# Interface chemistry of a minibinder designed against a cupin domain

A protein surface that mixes nonpolar side chains with charged groups and exposed backbone poses a chemical problem: a binder must cover the greasy parts while leaving the polar parts paired or open to water. The strands and loops of the target, a cupin type-2 domain-containing protein from the Nitrospinae/Tectomicrobia group, presented such a site. Nothing was measured experimentally; all structures and effects on binding were computed.

Target sequence: MIMPVYRFEDLPDVQHNPGLSSNRGETIKGERMYFAHRRRPAGTEAKPHHHPNEQFIYVLKGREKFWLDGVEHVVGPGDVIHVPANTVHATLALEDMETIYVKDTSWGLKGVPAGEKAPEAMPPDDPF

Starting binder sequence: MELRELTEEQKSEIMRQAIELARARGGPDLAKAPGLFDYLDEAKDAVRRGEDVDDAFERIRRR

This is the structural model for those sequences.
């Protein structure tokens, strides 16, 4: 089968993980991977959280502080962040941010706040 | 009520100190550190009211 071609501008632009982050954008769910386009305004944060999905984040635009397992990094365009499974991470957008990320589909898109018990059942996917 | 907006420097320092405290109290696995959100929220509220970040965390650490 020929793989479908997507345009992010044709996909729903939705708020993700309200209460944990300011991420907004479009998501493609494949068989084994999510492929997501995300934006967030300068000054906004993602609170410390983790998820069973492994994640790679490619920064397209902006600069942010990224804490990965408690270690602070400053990332900007061209940088890739590797978030291993169940690794606590947090962010502070220093500029308006635009990123692409991938996560595996072993878990939904919802983050687990640091210090909370993970749900016993996999949460439903966010609308996308 | 007189609430101040947090600066980026204050947000960053609050995060650094909250993580440090969470590890000191809960061990190296931050996913299992049950106080981290509480420290962040308490420190942010105190600093919004005008308290210095270091003073807020000295008080939080004494509990």
């Amino acid at each position: 089968m020929i793989m479908p071609v997507y345009r992010f501008e044709d996909l729903p632009d939705v708020q993700h993980n309200p209460g944990l982050s300011s991420n907004r954008g479009e998501t493609i769910k494949g068989e084994r991977m999510y492929f997501a386009h995300r934006r967030r305004p300068a000054g906004t944060e993602a609170k410390p959280h983790h998820h069973p999905n492994e994640q790679f984040i490619y920064v397209l635009k902006g600069r942010e502080k990224f804490w990965l397992d408690g270690v602070e990094h400053v990332v900007g365009p061209g940088d890739v962040i590797h978030v291993p499974a169940n690794t606590v991470h947090a962010t502070l957008a220093l500029e308006d941010m635009e990123t692409i990320y991938v996560k595996d589909t072993s878990w939904g898109l919802k983050g687990v706040p640091a210090g909370e018990k993970a749900p016993e059942a996999m949460p439903p996917d966010d609308p996308f | 009520m007189e609430l101040r907006e947090l600066t980026e420097e204050q947000k960053s320092e609050i995060m650094r100190q909250a993580i440090e405290l969470a590890r000191a109290r809960g061990g190296p696995d931050l996913a299992k550190a049950p106080g981290l959100f509480d420290y962040l929220d308490e420190a942010k509220d105190a600093v919004r009211r005008g308290e210095d970040v270091d003073d807020a965390f000295e008080r939080i650490r004494r509990r």

The 63-residue minibinder met the target through two helices and the loop between them. Each round mutated the parent sequence, meaning the best design up to that point, and was compared with it. All mutations were in the binder.

## Helix 1 and the adjoining loop

Round 1 tested I19V+L30F. Binder I19 had rested against target W67 and G70, and binder L30 against target V88. In the model, the pair appeared to leave the binder far worse at binding. No reliable pose emerged; valine may have been too short or phenylalanine too bulky.

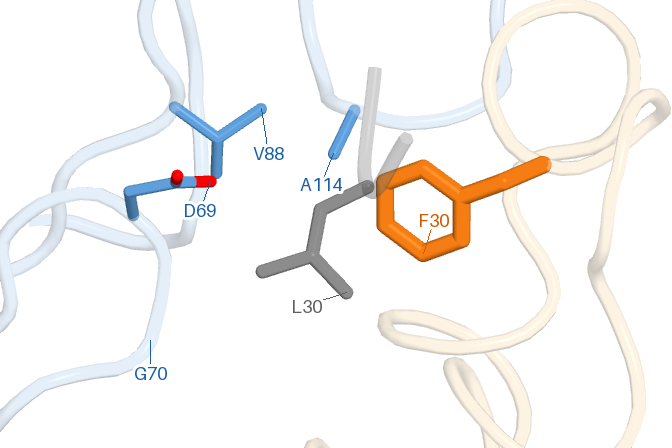
L30F overlaid on the parent pose near target D69, G70, V88 and A114, with the old side chain gray, the new one orange and target residues blue. Throughout, dashed lines are the polar contacts of just the one model drawn; some don't hold up in repeat predictions, and the text doesn't count them.

Round 2 introduced K11N+S12A+L30H+L36G. Binder K11 had hydrogen-bonded to the target's G43 backbone and touched its E45 and L92, while S12 had hydrogen-bonded to target K65. L30 and L36 had covered target V88 and P48, respectively. The combination counted as a predicted setback for binding. Its placement was uncertain, and lost hydrogen bonds or lost nonpolar surface could have contributed.

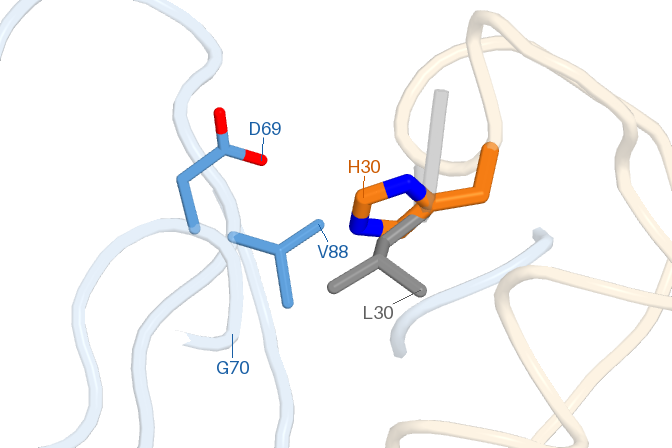
L30H beside target D69, G70 and V88.

Round 3 combined E8N+S12Q+M15H+K44Y. Binder E8 had grazed the target around L94, S12 had bonded to target K65, M15 had nestled among target P48, W67 and A90, and K44 had paired with target E45. Judged against the parent sequence, the set conferred greatly diminished predicted binding. Its contacts were unresolved, although a polar histidine plausibly suited methionine's nonpolar niche poorly.

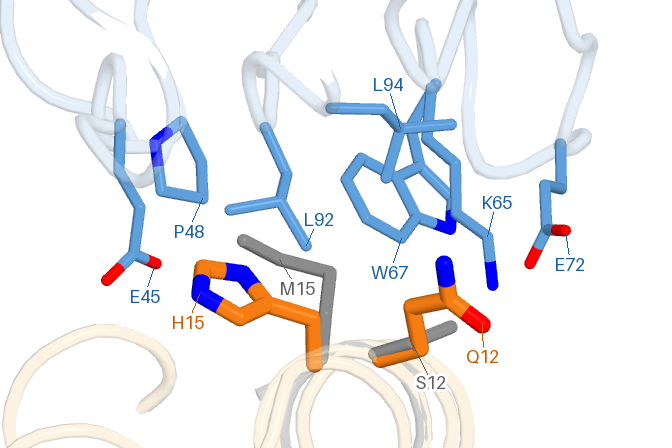
M15H and S12Q overlaid on the parent pose near target P48, K65, W67 and E72.

Round 4 tested R23E alone. The arginine had formed both a salt bridge and a backbone hydrogen bond with target D69. This variant was predicted to bind less well. It lacked a dependable pose, probably because glutamate could not donate that hydrogen bond and would have repelled the aspartate.

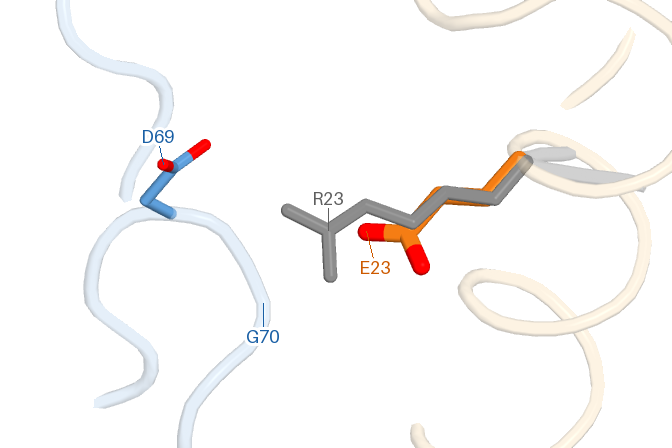
R23E overlaid on the parent pose beside target D69 and G70.

## Contacts across both helices

Round 5 made L36P+D41E in helix 2, where L36 had touched target P48 and D41 had paired with target K47. Compared with the parent sequence, the mutations produced roughly equivalent modelled binding and were not retained. P36 touched target P48 and A114, and E41 kept the salt bridge, suggesting that both original roles were still filled.

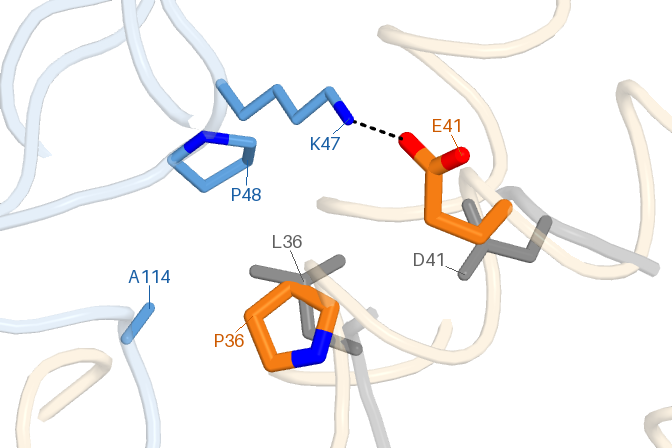
L36P and D41E with target K47, P48 and A114.

Round 6 paired R23I+P34L, replacing the binder's partner for target D69 and a loop proline that had brushed target G115. The predicted outcome was a large loss of binding. No trustworthy complex was obtained. Isoleucine could not reproduce arginine's polar contacts, and removing proline may also have loosened the loop.

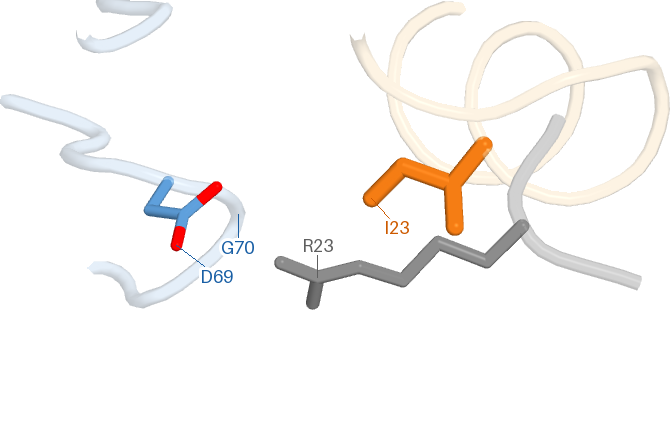
R23I near target D69 and G70.

Round 7 introduced M15L+R23N+L30M+F37K. The first three positions had engaged the target around W67, D69 and V88, respectively, and F37 had lain against target L20, K47, P48 and P113. In the model, binding appeared far worse. The variant could not be placed reliably; a new lysine near target K47 was one of several possible liabilities.

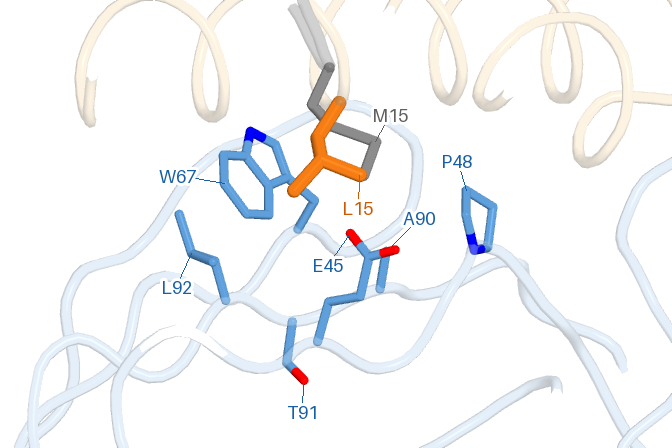
M15L among target P48, W67, A90 and L92.

Round 8 tested L36A+F37H, altering two binder neighbors that had both contacted target P48. The pair was rated approximately neutral for predicted binding and set aside. A36 still reached that proline, while H37 hydrogen-bonded to its backbone but lost contact with target L20. Nearby packing also shifted, with binder L40 moving from target P48 to K47. The new bond may have offset the reduced nonpolar surface.

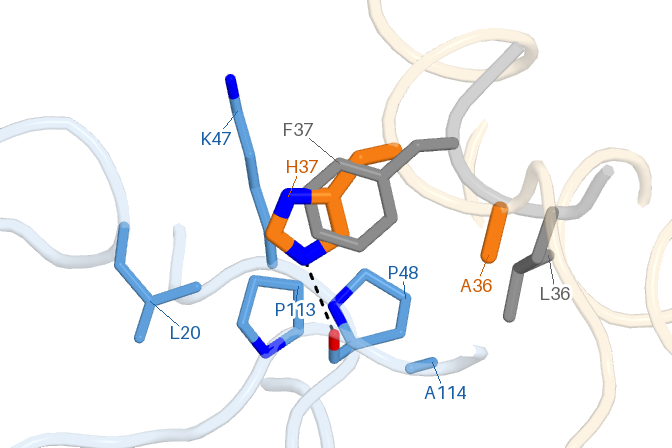
F37H and L36A with target L20, K47, P48 and P113.

Round 9 combined M15Y+A31R+P34A+L40D. Binder M15 and L40 had both touched target P48, and P34 had skimmed target G115. A31 had contacted target H50 and shared a backbone-to-backbone hydrogen bond with G115. Against the parent sequence, the set conferred much weaker computed binding. No credible pose resulted; crowding by tyrosine and a charge placed against target P48 were both possible causes.

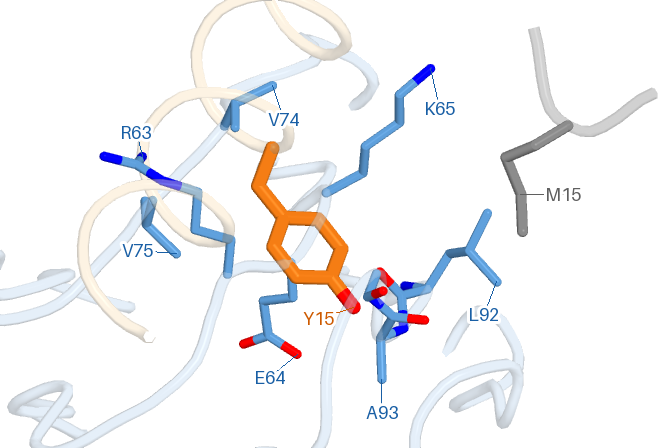
M15Y overlaid on the parent pose, with target R63, K65, V74 and L92.

Round 10 isolated D41E, lengthening the acid that had paired with target K47. The variant was expected to bind about as well as the parent sequence, which was kept. The salt bridge persisted, suggesting that the flexible lysine accommodated either length.

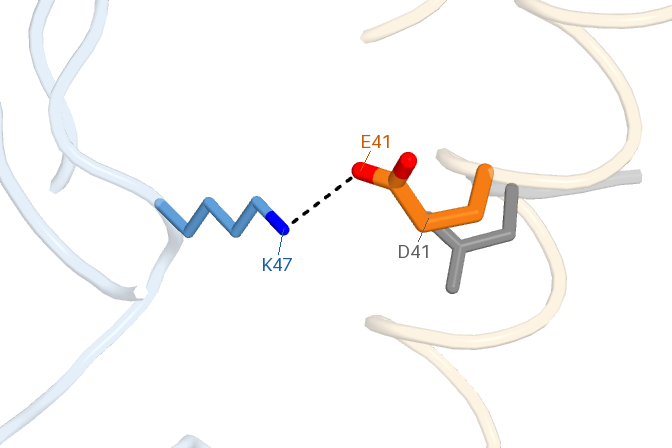
D41E opposite target K47.

Round 11 made S12D+M15Y+R23H+A31T, at positions whose target partners had included K65, W67, D69 and H50, respectively. Relative to the parent sequence, these produced looser predicted binding. The geometry remained uncertain, and no single cause could be assigned, although losing the arginine's reach to target D69 was a candidate.

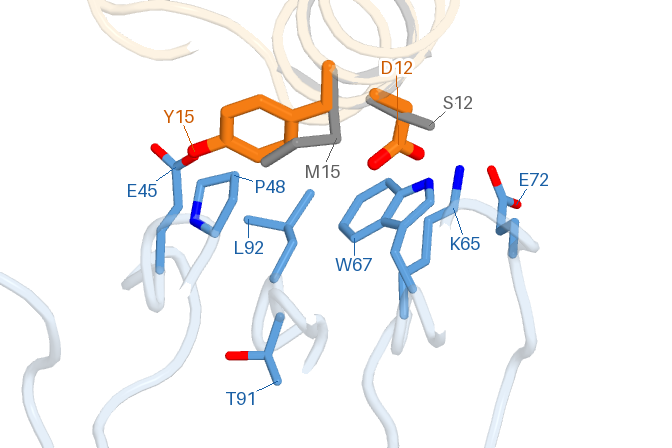
M15Y and S12D overlaid on the parent pose near target P48, K65, W67 and E72.

## The connecting loop and flanking contacts

Round 12 tested A31Q+F37N. Binder A31 had met target H50 and G115, and the F37 ring had spanned target L20, K47, P48 and P113. The predicted outcome was a large gain in binding, and this variant became the parent sequence. Q31 preserved alanine's contacts, whereas N37 exchanged the ring's packing for a hydrogen bond to the target's P48 backbone. A compact amide may have fitted there better, but H37 had bonded to the same backbone without a net gain, so that bond alone was an incomplete explanation.

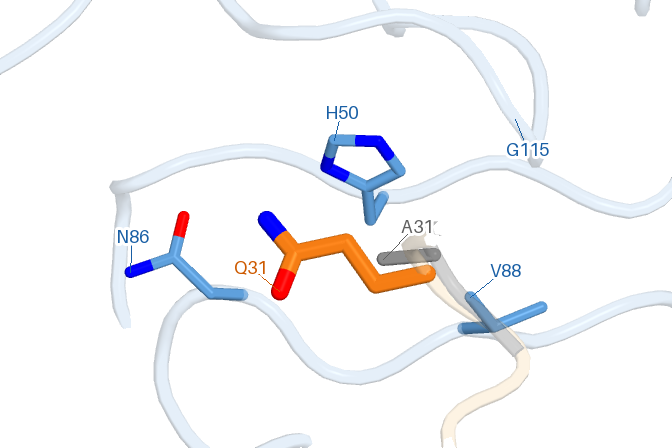
A31Q with target H50, N86, V88 and G115.

Round 13 introduced K11I+R23H+P34Q+N37F. Binder K11, R23 and N37 had hydrogen-bonded to the target backbone at G43, D69 and P48, respectively, and P34 had lightly touched target G115. The modelled binder appeared much poorer at binding. I11 contacted only target L92, H23 and Q34 had no stable partners, and F37 resumed its former packing. The lost polar contacts probably outweighed a new bond from binder Q31 to the target's N86 backbone.

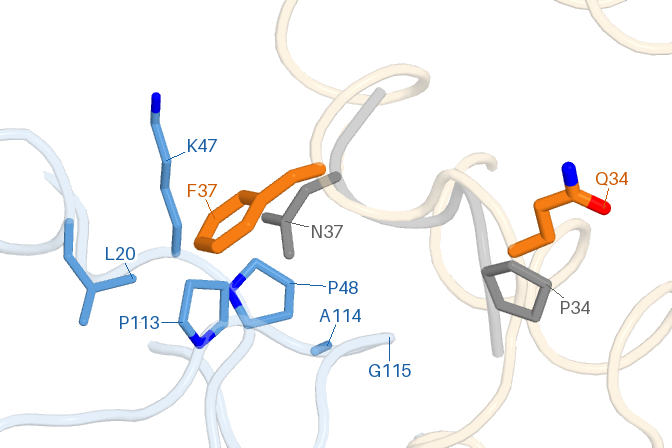
N37F and P34Q near target K47, P48, P113 and G115.

Round 14 tested E8R, reversing the charge of a helix 1 residue that had leaned on target L94. The mutation was judged essentially neutral for predicted binding and was not kept. R8 touched target G43, L92 and L94 and bonded to the L94 backbone, perhaps gaining only enough to pay for immobilizing a long side chain.

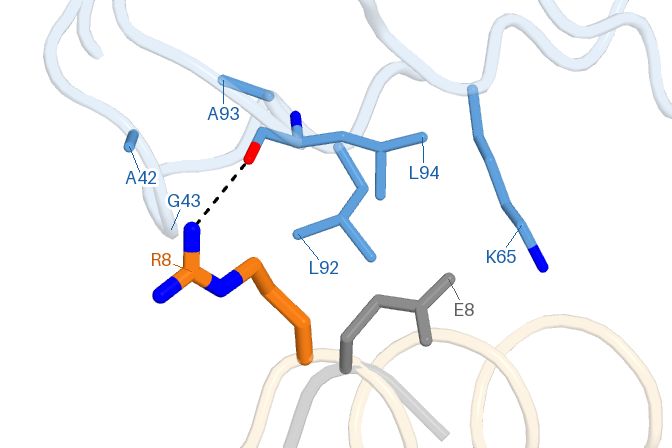
E8R with target G43, K65, L92 and L94.

Round 15 made K32F at a loop position that had scarcely reached target G115. Judged against the parent sequence, it conferred no appreciable change in computed binding and was dropped. Phenylalanine made the same marginal contact, suggesting that this side chain lay largely outside the interface.

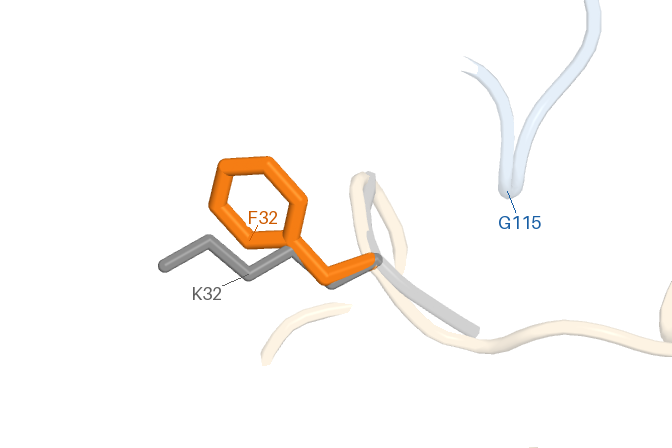
K32F near target G115.

Round 16 tested L36F, enlarging a residue that had rested on target P48. The variant was predicted to bind about equally well and was not adopted. F36 additionally reached target A114; elsewhere, binder L30 gained contact with target D69 while binder R23 lost its salt bridge. Together with the proline and alanine variants, this suggested a loose size requirement at position 36.

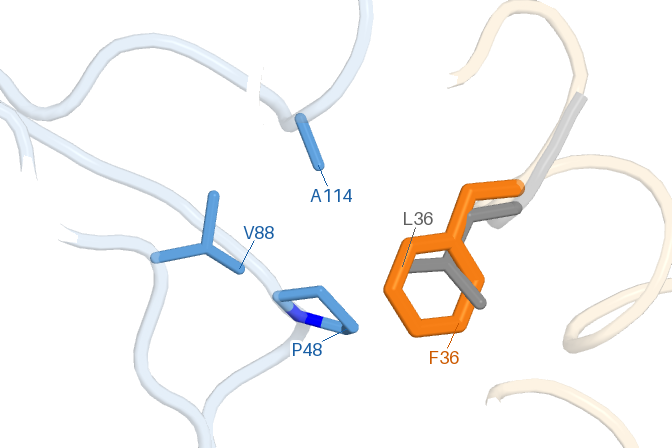
L36F with target P48, V88 and A114.

Round 17 introduced Q31G, removing a side chain that had lain against target H50. Compared with the parent sequence, it produced nearly equivalent predicted binding, and glutamine stayed. G31 lost that packing but kept the backbone bond to target G115. The side chain therefore seemed dispensable, pointing indirectly to F37N as the larger contributor in round 12.

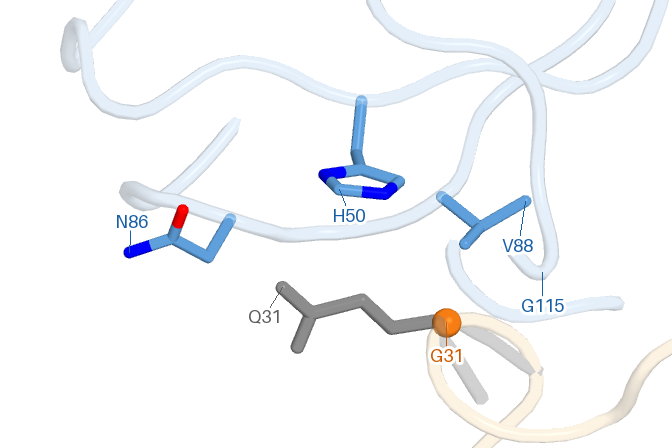
Q31G beside target H50, N86 and G115.

## The start of helix 1 and the charged rim

Round 18 tested K11Y. The lysine had bonded to the target's G43 backbone and contacted its E45 and L92. The computed outcome was a gain in binding, and the mutation was carried forward. Y11 hydrogen-bonded to target E45 and lay against E45, W67 and L92, so a ring with a polar tip probably suited this mixed surface. Elsewhere, binder E8 gained packing with target K65 and S12 a bond to target E72, while M15 lost contact with target A90 and I19 with target W67.

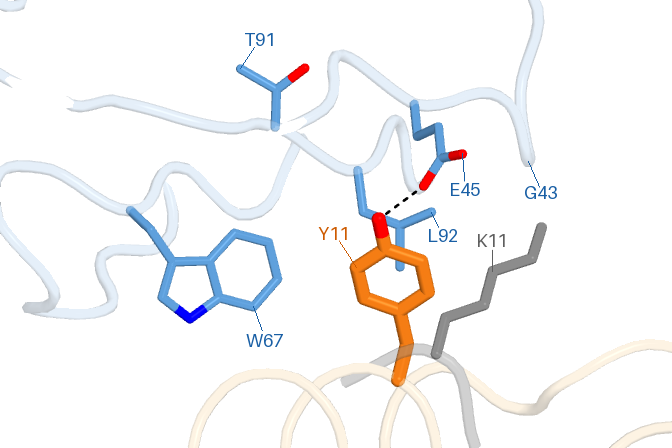
K11Y among target G43, E45, W67 and L92.

Round 19 combined E8A+G27D+D41E+E42D. Binder E8 had paired with target K65 and touched target L94, D41 had paired with target K47, and G27 and E42 had made no lasting contact. In the model, the set appeared to improve binding, and it was retained. A8 only grazed the target, and D27 and D42 remained unengaged. E41 kept its salt bridge but approached the like-charged target E45, while binder Q31 gained a hydrogen bond to target N86. These contacts did not clearly explain the gain.

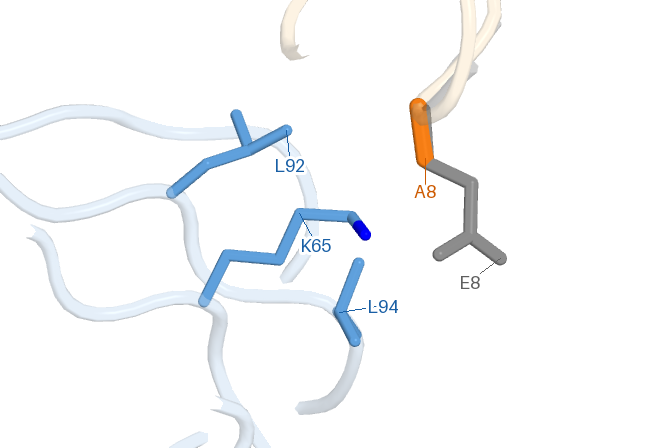
E8A near target K65, L92 and L94.

## The assembled interface

The best design overall carried E8A+K11Y+G27D+A31Q+F37N+D41E+E42D. Its interface was modelled with confidence, and its predicted binding was far better than that of the starting design.

Final binder sequence: MELRELTAEQYSEIMRQAIELARARGDPDLQKAPGLNDYLEDAKDAVRRGEDVDDAFERIRRR

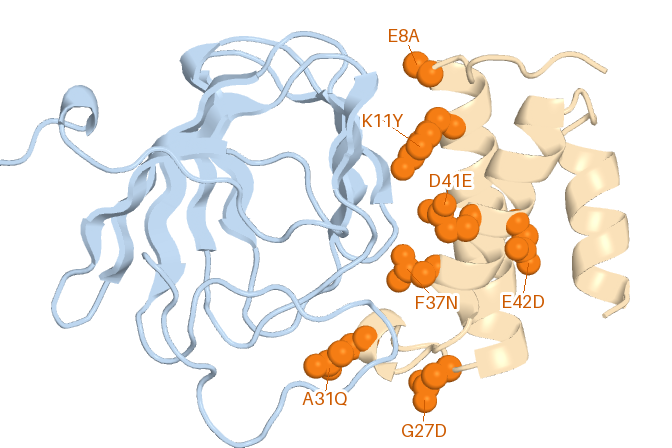
The final complex, with the target pale blue, the binder pale orange and side chains differing from the start shown as orange spheres.

On helix 1, the predictions favored an aromatic residue with a polar tip at position 11, facing target E45, W67 and L92, and arginine at 23, hydrogen-bonded to the target's D69 backbone. Both preferences had support from single mutations. The final binder also used a small polar S12 against target K65 and E72, and nonpolar M15, I19, L30 and L40 across target P48, W67, G70 and V88. Variants altering these five were always predicted to bind worse, although none was changed alone.

In the loop and helix 2, the predictions favored a compact amide at position 37, bonded to the target's P48 backbone, though this evidence was indirect. Position 31 appeared to need its backbone bond to target G115 more than its side chain, and position 36 tolerated nonpolar residues of several sizes. Binder E9, E41 and K44 supplied complementary charges for target K65, K47 and E45, respectively.

The predictions argued against an acid facing target D69 and, less directly, against polar or bulky replacements within the binder's nonpolar patch. Added bulk at binder positions 8, 32 and 36 brought no predicted benefit, even where it created new contacts.